# Side-chain edits in a minibinder against an actinomycete carrier domain-containing protein

Target sequence: MPTDQYTHVLEILTNYVSTGLLGDENAADLTADTPLLELGVLNSVETARLVAYIRETFGVRLPPASMTAGNFRDLKAIATLVAAQLPEAAADKPVPAGVDGGVRG

Starting binder, 82 residues: SPELFALLDEFKELIPRLPKRYKPEYGALHAFLAEVVEEGDAQGLKSADYIDFVAYLLRDFISNSKEIIRRVEAGLIPDDND

Predicted complex (target, then binder):
């Protein structure tokens, strides 16, 4: 389901920001609507690292047209963008499920 | 966009002036943004939202790089460009 991919992406990206970009004190206040660009949590270095992380983790190469402040405003916007770039749900894979399979949702 | 290419060039010129420990990551960050700008140009992408955001990222990279260089020159952090 499209909602399952969004939730999966949002959880992973939230963990990335909370553990990689924020200290423990600030991580407790993080929500999907926290304005990451406005607060300076995503500066240039952190935004580029995030895009690289997205490419490595989800296999998603964000199109240049998607590189906008609106799309990177908060975790909700980023997860929506990434989920829209994913192939359909991986529940019906062309190869048998194996040890490298994802979490079934 | 001529603005984005000019900013890419400015950022690229700062990287050799960074301490050695910063060069691999900052070089990779430049290459990433260059790829985005080149692909956007090839697609004829002219949207202000795209240009403004990528320019914002590039200007912030330039500012970060200049600050690191300033701190090295002030003796606040080591210069390891041997």
């Amino acid at each position: 389901m499209p909602t399952d991919q969004y939730t999966h992406v949002l959880e992973i990206l939230t963990n990335y920001v909370s553990t990689g970009l924020l200290g423990d004190e600030n991580a407790a206040d993080l929500t999907a609507d926290t304005p990451l660009l406005e607060l300076g949590v995503l500066n240039s270095v952190e935004t580029a690292r995030l895009v690289a992380y997205i490419r490595e983790t989800f296999g998603v190469r964000l199109p240049p047209a998607s590189m906008t402040a609106g799309n990177f405003r908060d975790l909700k916007a980023i997860a929506t963008l990434v989920a829209a770039q994913l192939p359909e749900a991986a529940a019906d894979k062309p190869v048998p499920a194996g040890v490298d399979g994802g979490v079934r949702g | 966009s001529p603005e984005l290419f000019a900013l890419l060039d400015e950022f690229k010129e700062l990287i050799p002036r960074l301490p050695k420990r910063y060069k691999p990551e900052y070089g990779a960050l430049h290459a990433f943004l260059a790829e985005v700008v080149e692909e956007g140009d090839a697609q004829g992408l002219k949207s202000a939202d795209y240009i403004d955001f990528v320019a914002y990222l590039l200007r912030d990279f330039i500012s970060n790089s200049k600050e690191i260089i300033r701190r090295v020159e002030a003796g606040l952090i080591p210069d390891d460009n041997d």

The site on this carrier domain-containing protein comprised a helical stretch from Ser44 to Arg55, a mixed loop and helix segment from Arg61 to Phe72, and nearby Leu37. It offered a largely nonpolar surface along with the positive charges of Arg49, Arg55 and Arg61. The binder met it mainly with its second and third helices.

All structures and binding effects described here were predicted by computation, and none was measured. Each variant was built on and compared with the reference, meaning the best design up to that point.

## 1. Phenylalanine 32 to tryptophan

Per the model, changing binder phenylalanine 32 to tryptophan probably raised affinity. This helix 2 residue kept its contacts with target Ala48 and Val51, and the larger ring also reached target Met67. The added nonpolar contact may have outweighed the loss of the salt bridge between binder Glu35 and target Arg55. This variant became the reference.

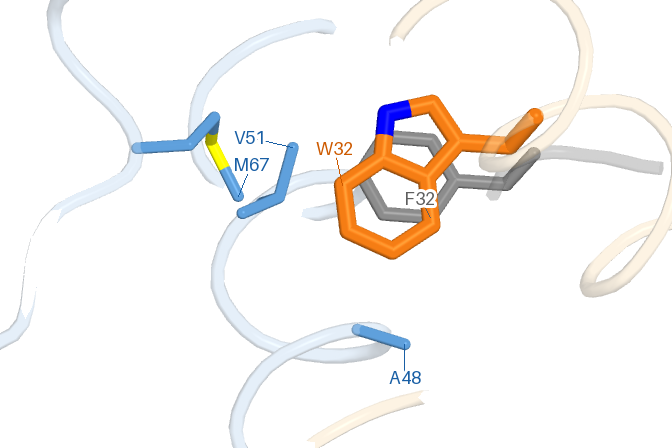
Phenylalanine 32 to tryptophan, with the old side chain gray, the new one orange, and target Ala48, Val51 and Met67 blue. Here and below, any dashes link polar atoms that lie close in one sampled model; the text goes by what most predictions agree on, which may be fewer bonds.

## 2. Glutamate 39 to tryptophan and leucine 57 to tyrosine

The variant combining glutamate 39 to tryptophan with leucine 57 to tyrosine was predicted to be a far weaker binder, and was dropped. Binder Trp39 lay against target Arg61, Pro63 and Pro64 but gave up the salt bridge to Arg61. On helix 3, binder Tyr57 added a hydrogen bond to target Thr47, while binder Asp60 lost its bond to the target Ser44 backbone. Either bulky replacement could have been responsible.

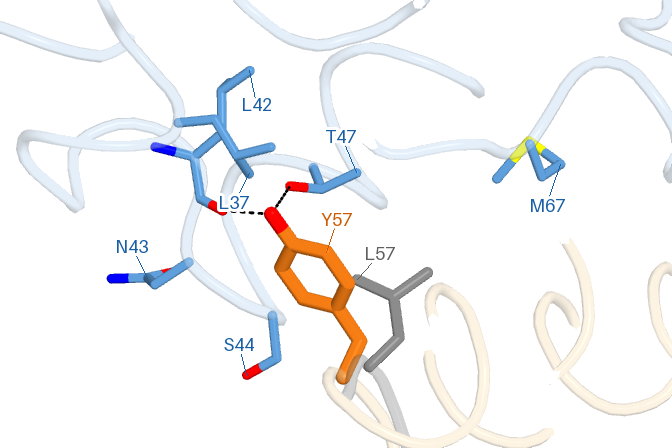
Leucine 57 to tyrosine among target residues including Ser44, Thr47 and Met67.

## 3. Glutamate 3 to leucine

With glutamate 3 changed to leucine, the design was expected to bind about as well as before. Neither side chain at this helix 1 position made lasting contact with the target, so the reference kept its glutamate with no apparent cost.

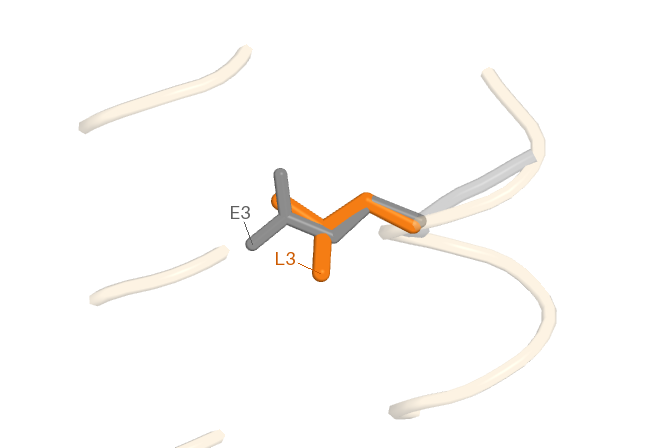
Glutamate 3 to leucine, with no target residue near enough to draw.

## 4. Phenylalanine 53 to leucine and leucine 57 to tyrosine

For phenylalanine 53 to leucine together with leucine 57 to tyrosine, the computed verdict was strongly detrimental. The smaller binder Leu53 still touched target Leu37, Met67, Thr68 and Phe72, but no longer Ala69. Binder Tyr57 extended to target Asn43 and Met67 and again hydrogen-bonded to Thr47. Tyrosine was common to this variant and variant 2, which made it suspect without isolating it. Neither edit was kept.

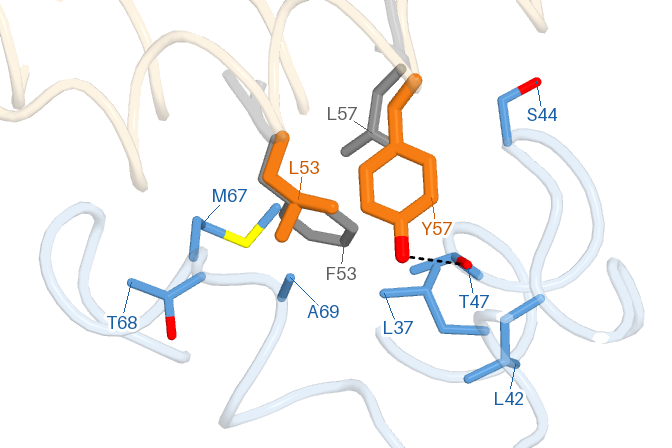
Phenylalanine 53 to leucine and leucine 57 to tyrosine, near target Leu37, Ser44, Thr47, Met67 and Ala69.

## 5. Glutamate 39 to valine

The glutamate 39 to valine variant was modelled to bind about as tightly as the reference, which stayed unchanged. Valine preserved the contact with target Pro64. It could not pair with target Arg61, but binder Glu35, a turn away on helix 2, took up that salt bridge and perhaps compensated.

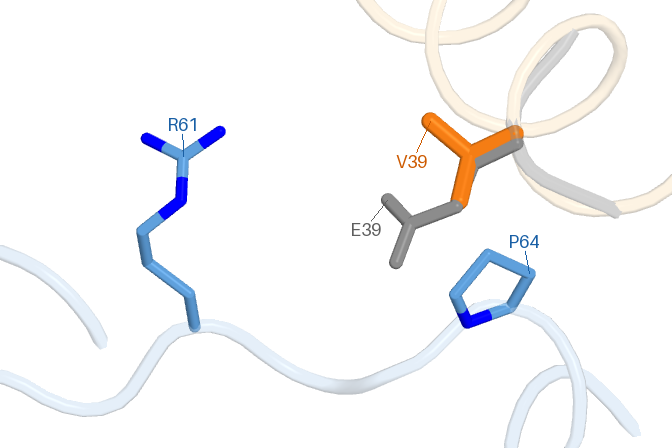
Glutamate 39 to valine beside target Arg61 and Pro64.

## 6. Tryptophan 32 to isoleucine and aspartate 82 to asparagine

Introduced together, tryptophan 32 to isoleucine and aspartate 82 to asparagine improved predicted binding, and both were carried forward. Binder Ile32 kept target Val51 and exchanged Ala48 and Met67 for Ala52 and Arg55. Binder Glu35 regained its salt bridge to target Arg55, and binder Glu25 and Leu29 settled against target Arg49, although binder Glu39 lost its bridge to target Arg61.

A more compact residue may have let helix 2 seat better. The binder's terminal residue 82 had no stable target contact, so isoleucine was the likelier cause, though it was not tested alone.

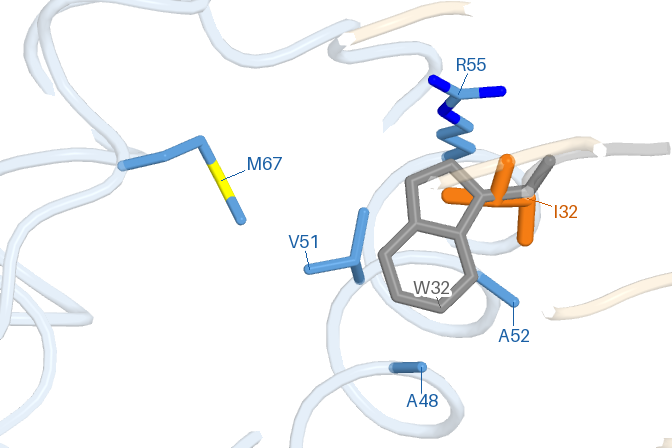
Tryptophan 32 to isoleucine with target Ala48, Val51, Ala52, Arg55 and Met67.

## 7. Phenylalanine 53 to serine

According to the model, phenylalanine 53 to serine probably lowered affinity sharply. The ring had lain among target Leu37, Met67, Thr68, Ala69 and Phe72. Serine retained only Thr68 and a hydrogen bond to the Ala69 backbone, apparently a poor return for vacating a hydrophobic pocket. Phenylalanine stayed.

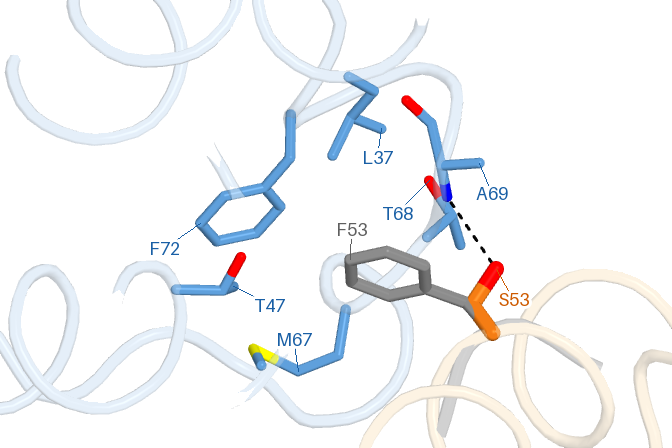
Phenylalanine 53 to serine amid target Leu37, Met67, Thr68, Ala69 and Phe72.

## 8. Leucine 57 to threonine

The leucine 57 to threonine variant was a weaker binder in the prediction and was set aside. Threonine still touched target Ser44 but fell short of target Thr47, which binder Phe53 now contacted. Being shorter, more polar and less suited to a helix, it plausibly fitted less well than leucine.

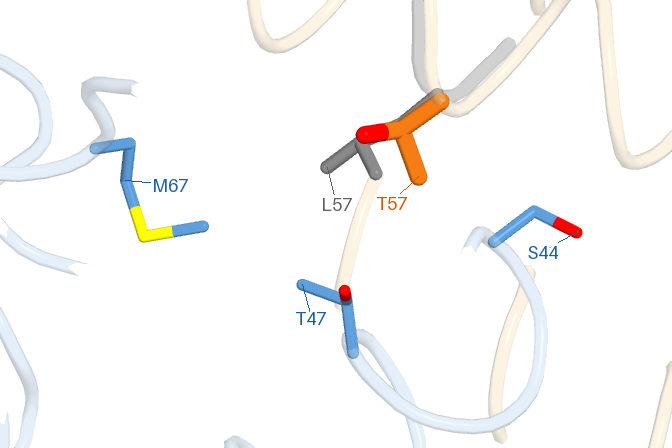
Leucine 57 to threonine facing target Ser44, Thr47 and Met67.

## 9. Glutamate 25 to glutamine and glycine 40 to tryptophan

With glutamate 25 to glutamine and glycine 40 to tryptophan, predicted binding ended up far worse, and the reference stood. The binder could not be placed reliably, so there were no new contacts to interpret. Glutamine removed the charge that had paired with target Arg49, and tryptophan added bulk where glycine had only grazed target Pro64. Either might have disrupted the fit.

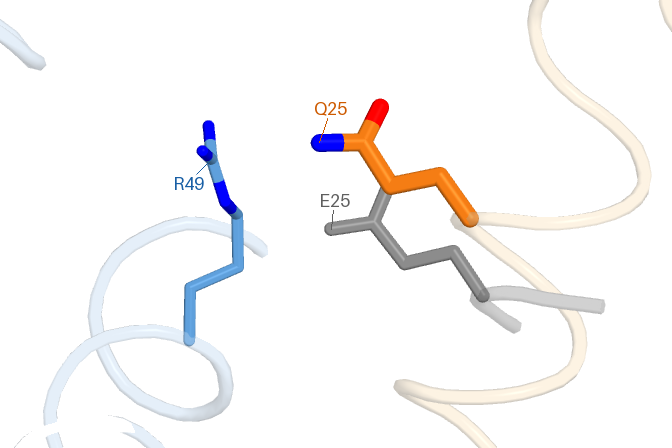
Glutamate 25 to glutamine, shown with target Arg49.

## 10. Glutamate 25 to serine

The model judged glutamate 25 to serine detrimental, and it was not retained. The helix 2 glutamate had rested against target Arg49 and formed a salt bridge with it, whereas serine made no persistent target contact. Reach, negative charge or both seemed to matter here.

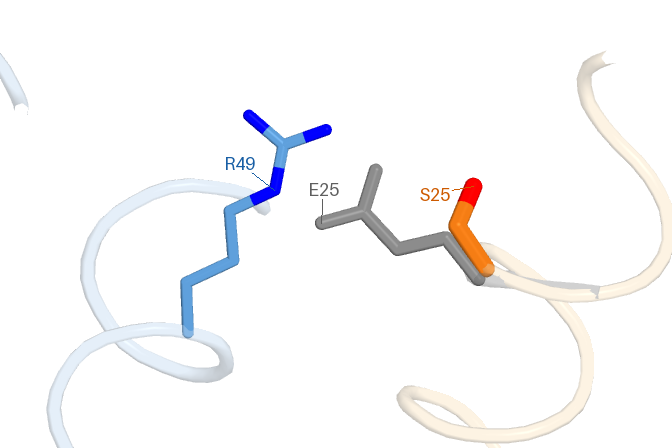
Glutamate 25 to serine opposite target Arg49.

## 11. Glycine 40 to alanine

The glycine 40 to alanine variant was computed to bind about as tightly as the reference. The new methyl group met target Pro64, and binder Phe53 picked up target Thr47, but these contacts brought no evident benefit. There seemed to be room for a small side chain, and glycine remained.

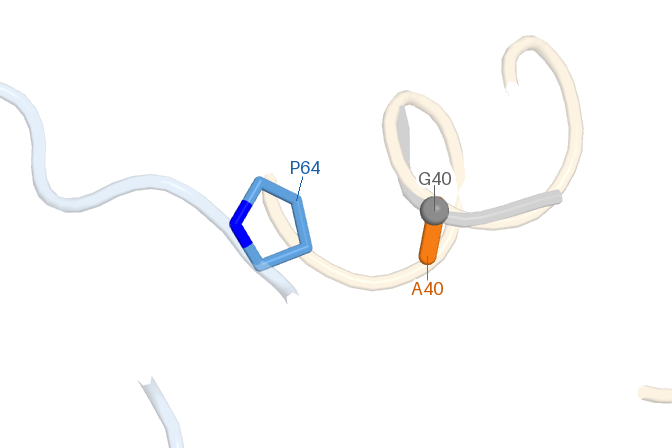
Glycine 40 to alanine next to target Pro64.

## 12. Aspartate 49 to glycine

Introducing aspartate 49 to glycine had no appreciable effect on predicted binding, and the edit was not adopted. The helix 3 aspartate had leaned on target Thr68, while glycine only brushed target Met67 and Thr68. That side-chain contact apparently contributed little.

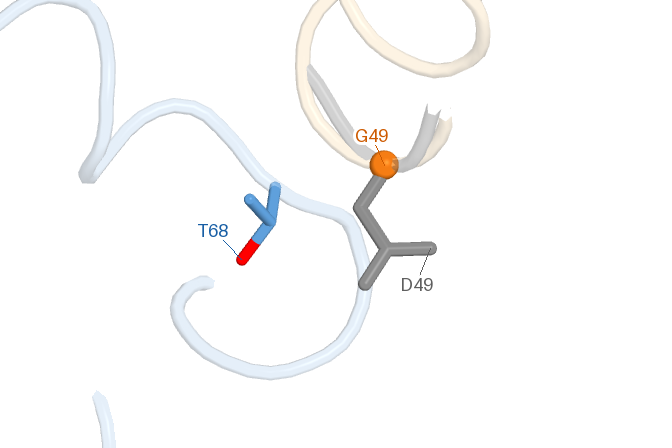
Aspartate 49 to glycine beside target Thr68.

## 13. Leucine 57 to phenylalanine

Per the model, leucine 57 to phenylalanine probably cost a great deal of affinity, so leucine stayed. The contacts did not explain this: the ring still touched target Ser44 and Thr47, and binder Glu39 even recovered its salt bridge to target Arg61. Taken with the tyrosine and threonine variants, the result suggested a space suited to a medium-sized aliphatic side chain.

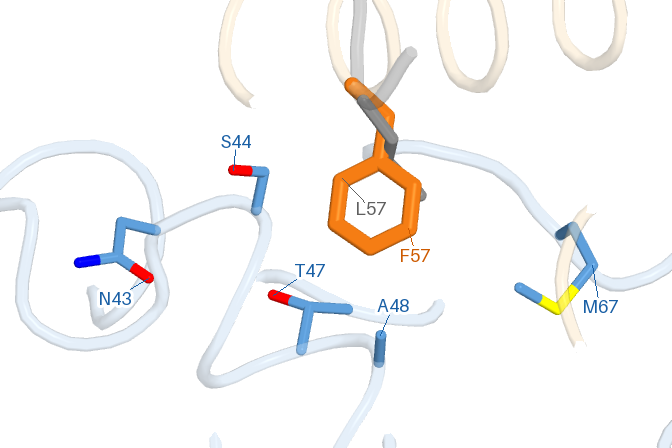
Leucine 57 to phenylalanine with target Asn43, Ser44, Thr47, Ala48 and Met67.

## 14. Phenylalanine 53 to methionine

The phenylalanine 53 to methionine variant was predicted to be weaker than the reference and was discarded. Methionine kept most of the pocket contacts but missed target Leu37, and the backbone hydrogen bond between binder Phe61 and target Ser44 disappeared. The penalty was milder than with serine, as though a flexible hydrophobic chain could partly replace the ring.

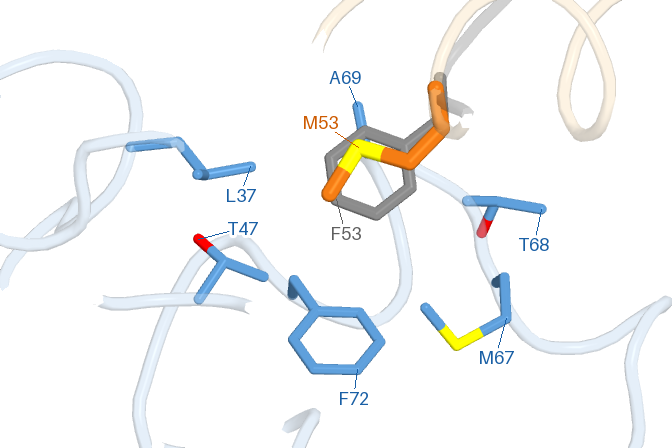
Phenylalanine 53 to methionine among target Leu37, Met67, Thr68, Ala69 and Phe72.

## 15. Tyrosine 50 to isoleucine

As for tyrosine 50 to isoleucine, modelled binding ended up far worse, and tyrosine was kept. This helix 3 residue shifted from target Pro64 to Ala65. Aromatic rings stack well against proline, and losing that arrangement may explain the drop, which came despite a restored salt bridge between binder Glu39 and target Arg61.

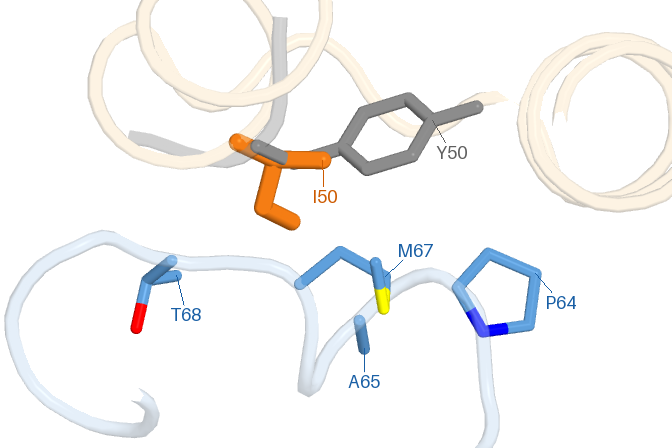
Tyrosine 50 to isoleucine near target Pro64, Ala65, Met67 and Thr68.

## 16. Serine 47 to threonine

For binder serine 47 to threonine, the predicted effect was inconsequential. The edit was conservative and lay in a loop where neither residue consistently engaged the target. The reference was unchanged.

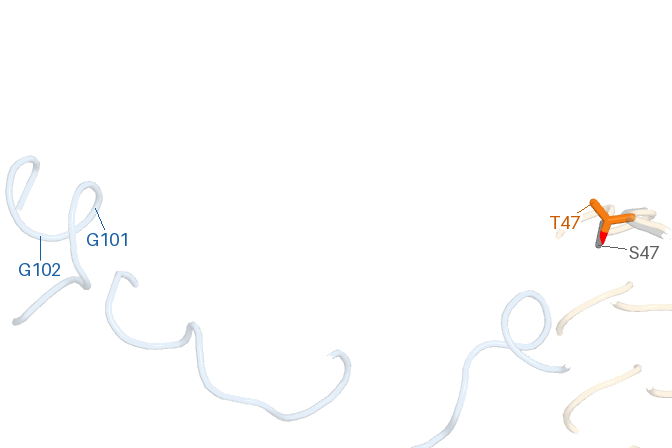
Binder serine 47 to threonine, with target Gly101 and Gly102.

## 17. Leucine 29 to alanine

The leucine 29 to alanine variant was predicted to bind more tightly and became the reference. The helix 2 leucine had contacted target Val45, Ala48 and Arg49, whereas alanine scarcely reached Ala48. Meanwhile binder Asn64, on helix 3, gained a hydrogen bond to target Ser44. Leucine may have acted as a wedge, and trimming it may have let the binder settle against the target helix.

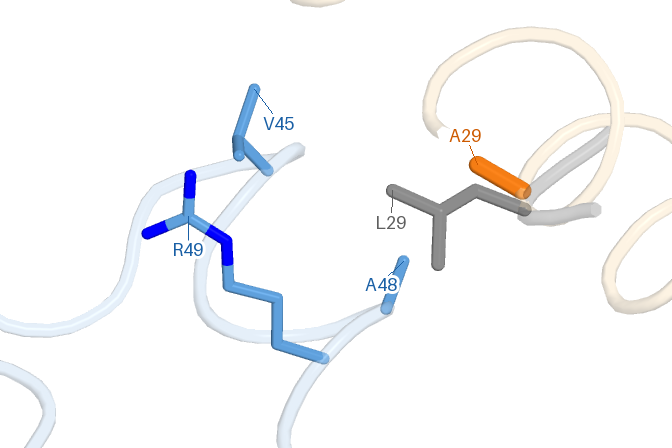
Leucine 29 to alanine across from target Val45, Ala48 and Arg49.

## 18. Glutamate 25 to glutamine and isoleucine 32 to glutamate

Together, glutamate 25 to glutamine and isoleucine 32 to glutamate impaired predicted binding, and neither was kept. Binder Gln25 lost the salt bridge to target Arg49 and only skimmed the surface. Binder Glu32 traded target Ala52 for Val51 and paired with target Arg55, but binder Glu35 lost its own bridge to that arginine. The new charge thus seemed merely to replace an existing partner, although the effects of the edits could not be separated.

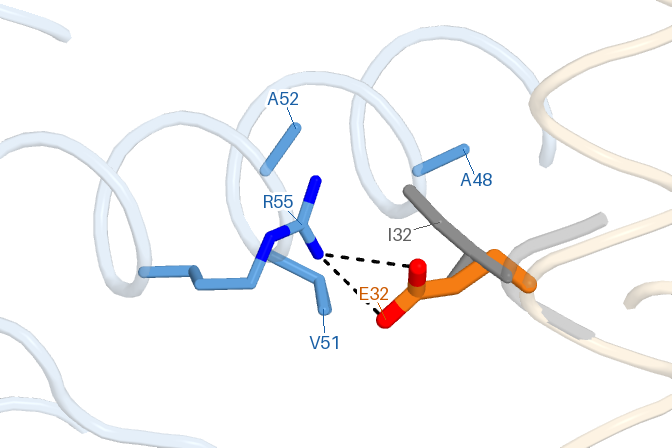
Isoleucine 32 to glutamate with target Ala48, Val51, Ala52 and Arg55.

## The final design

The best design was variant 17, predicted to bind far better than the start, with a confidently modelled interface. It carried leucine 29 to alanine, phenylalanine 32 to isoleucine and aspartate 82 to asparagine.

Final sequence: SPELFALLDEFKELIPRLPKRYKPEYGAAHAILAEVVEEGDAQGLKSADYIDFVAYLLRDFISNSKEIIRRVEAGLIPDDNN

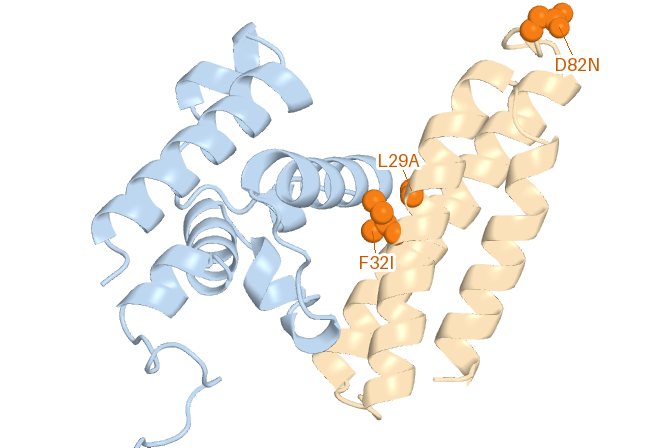
The final complex, with the target pale blue, the binder pale orange and the side chains that differ from the start as orange spheres.

## What this target wants from a binder

On binder helix 3, the predictions favored closely matched hydrophobic shapes: phenylalanine at 53 in the pocket lined by target Leu37, Met67 and Phe72, tyrosine at 50 against target Pro64, and leucine at 57 against target Thr47. Beside this core, binder Asp60, Phe61 and Asn64 hydrogen-bonded with target Ser44, though none was edited directly.

On binder helix 2, they favored modest bulk against the target helix, with alanine at 29 and probably isoleucine at 32. They also favored glutamate at 25 to pair with target Arg49, while binder Glu35 served target Arg55 and Arg61. Binder positions 3, 39, 40, 47 and 49 each tolerated a substitution without predicted gain.

The predictions argued against replacing the rings at binder 50 and 53, putting an aromatic or short polar residue at 57, and removing the acid at 25. Tryptophan at 39 or 40 and glutamate at 32 also deserved caution, although they appeared only in paired edits. Extra contacts alone were a poor guide, since trimming a side chain could improve predicted binding where enlarging another did not.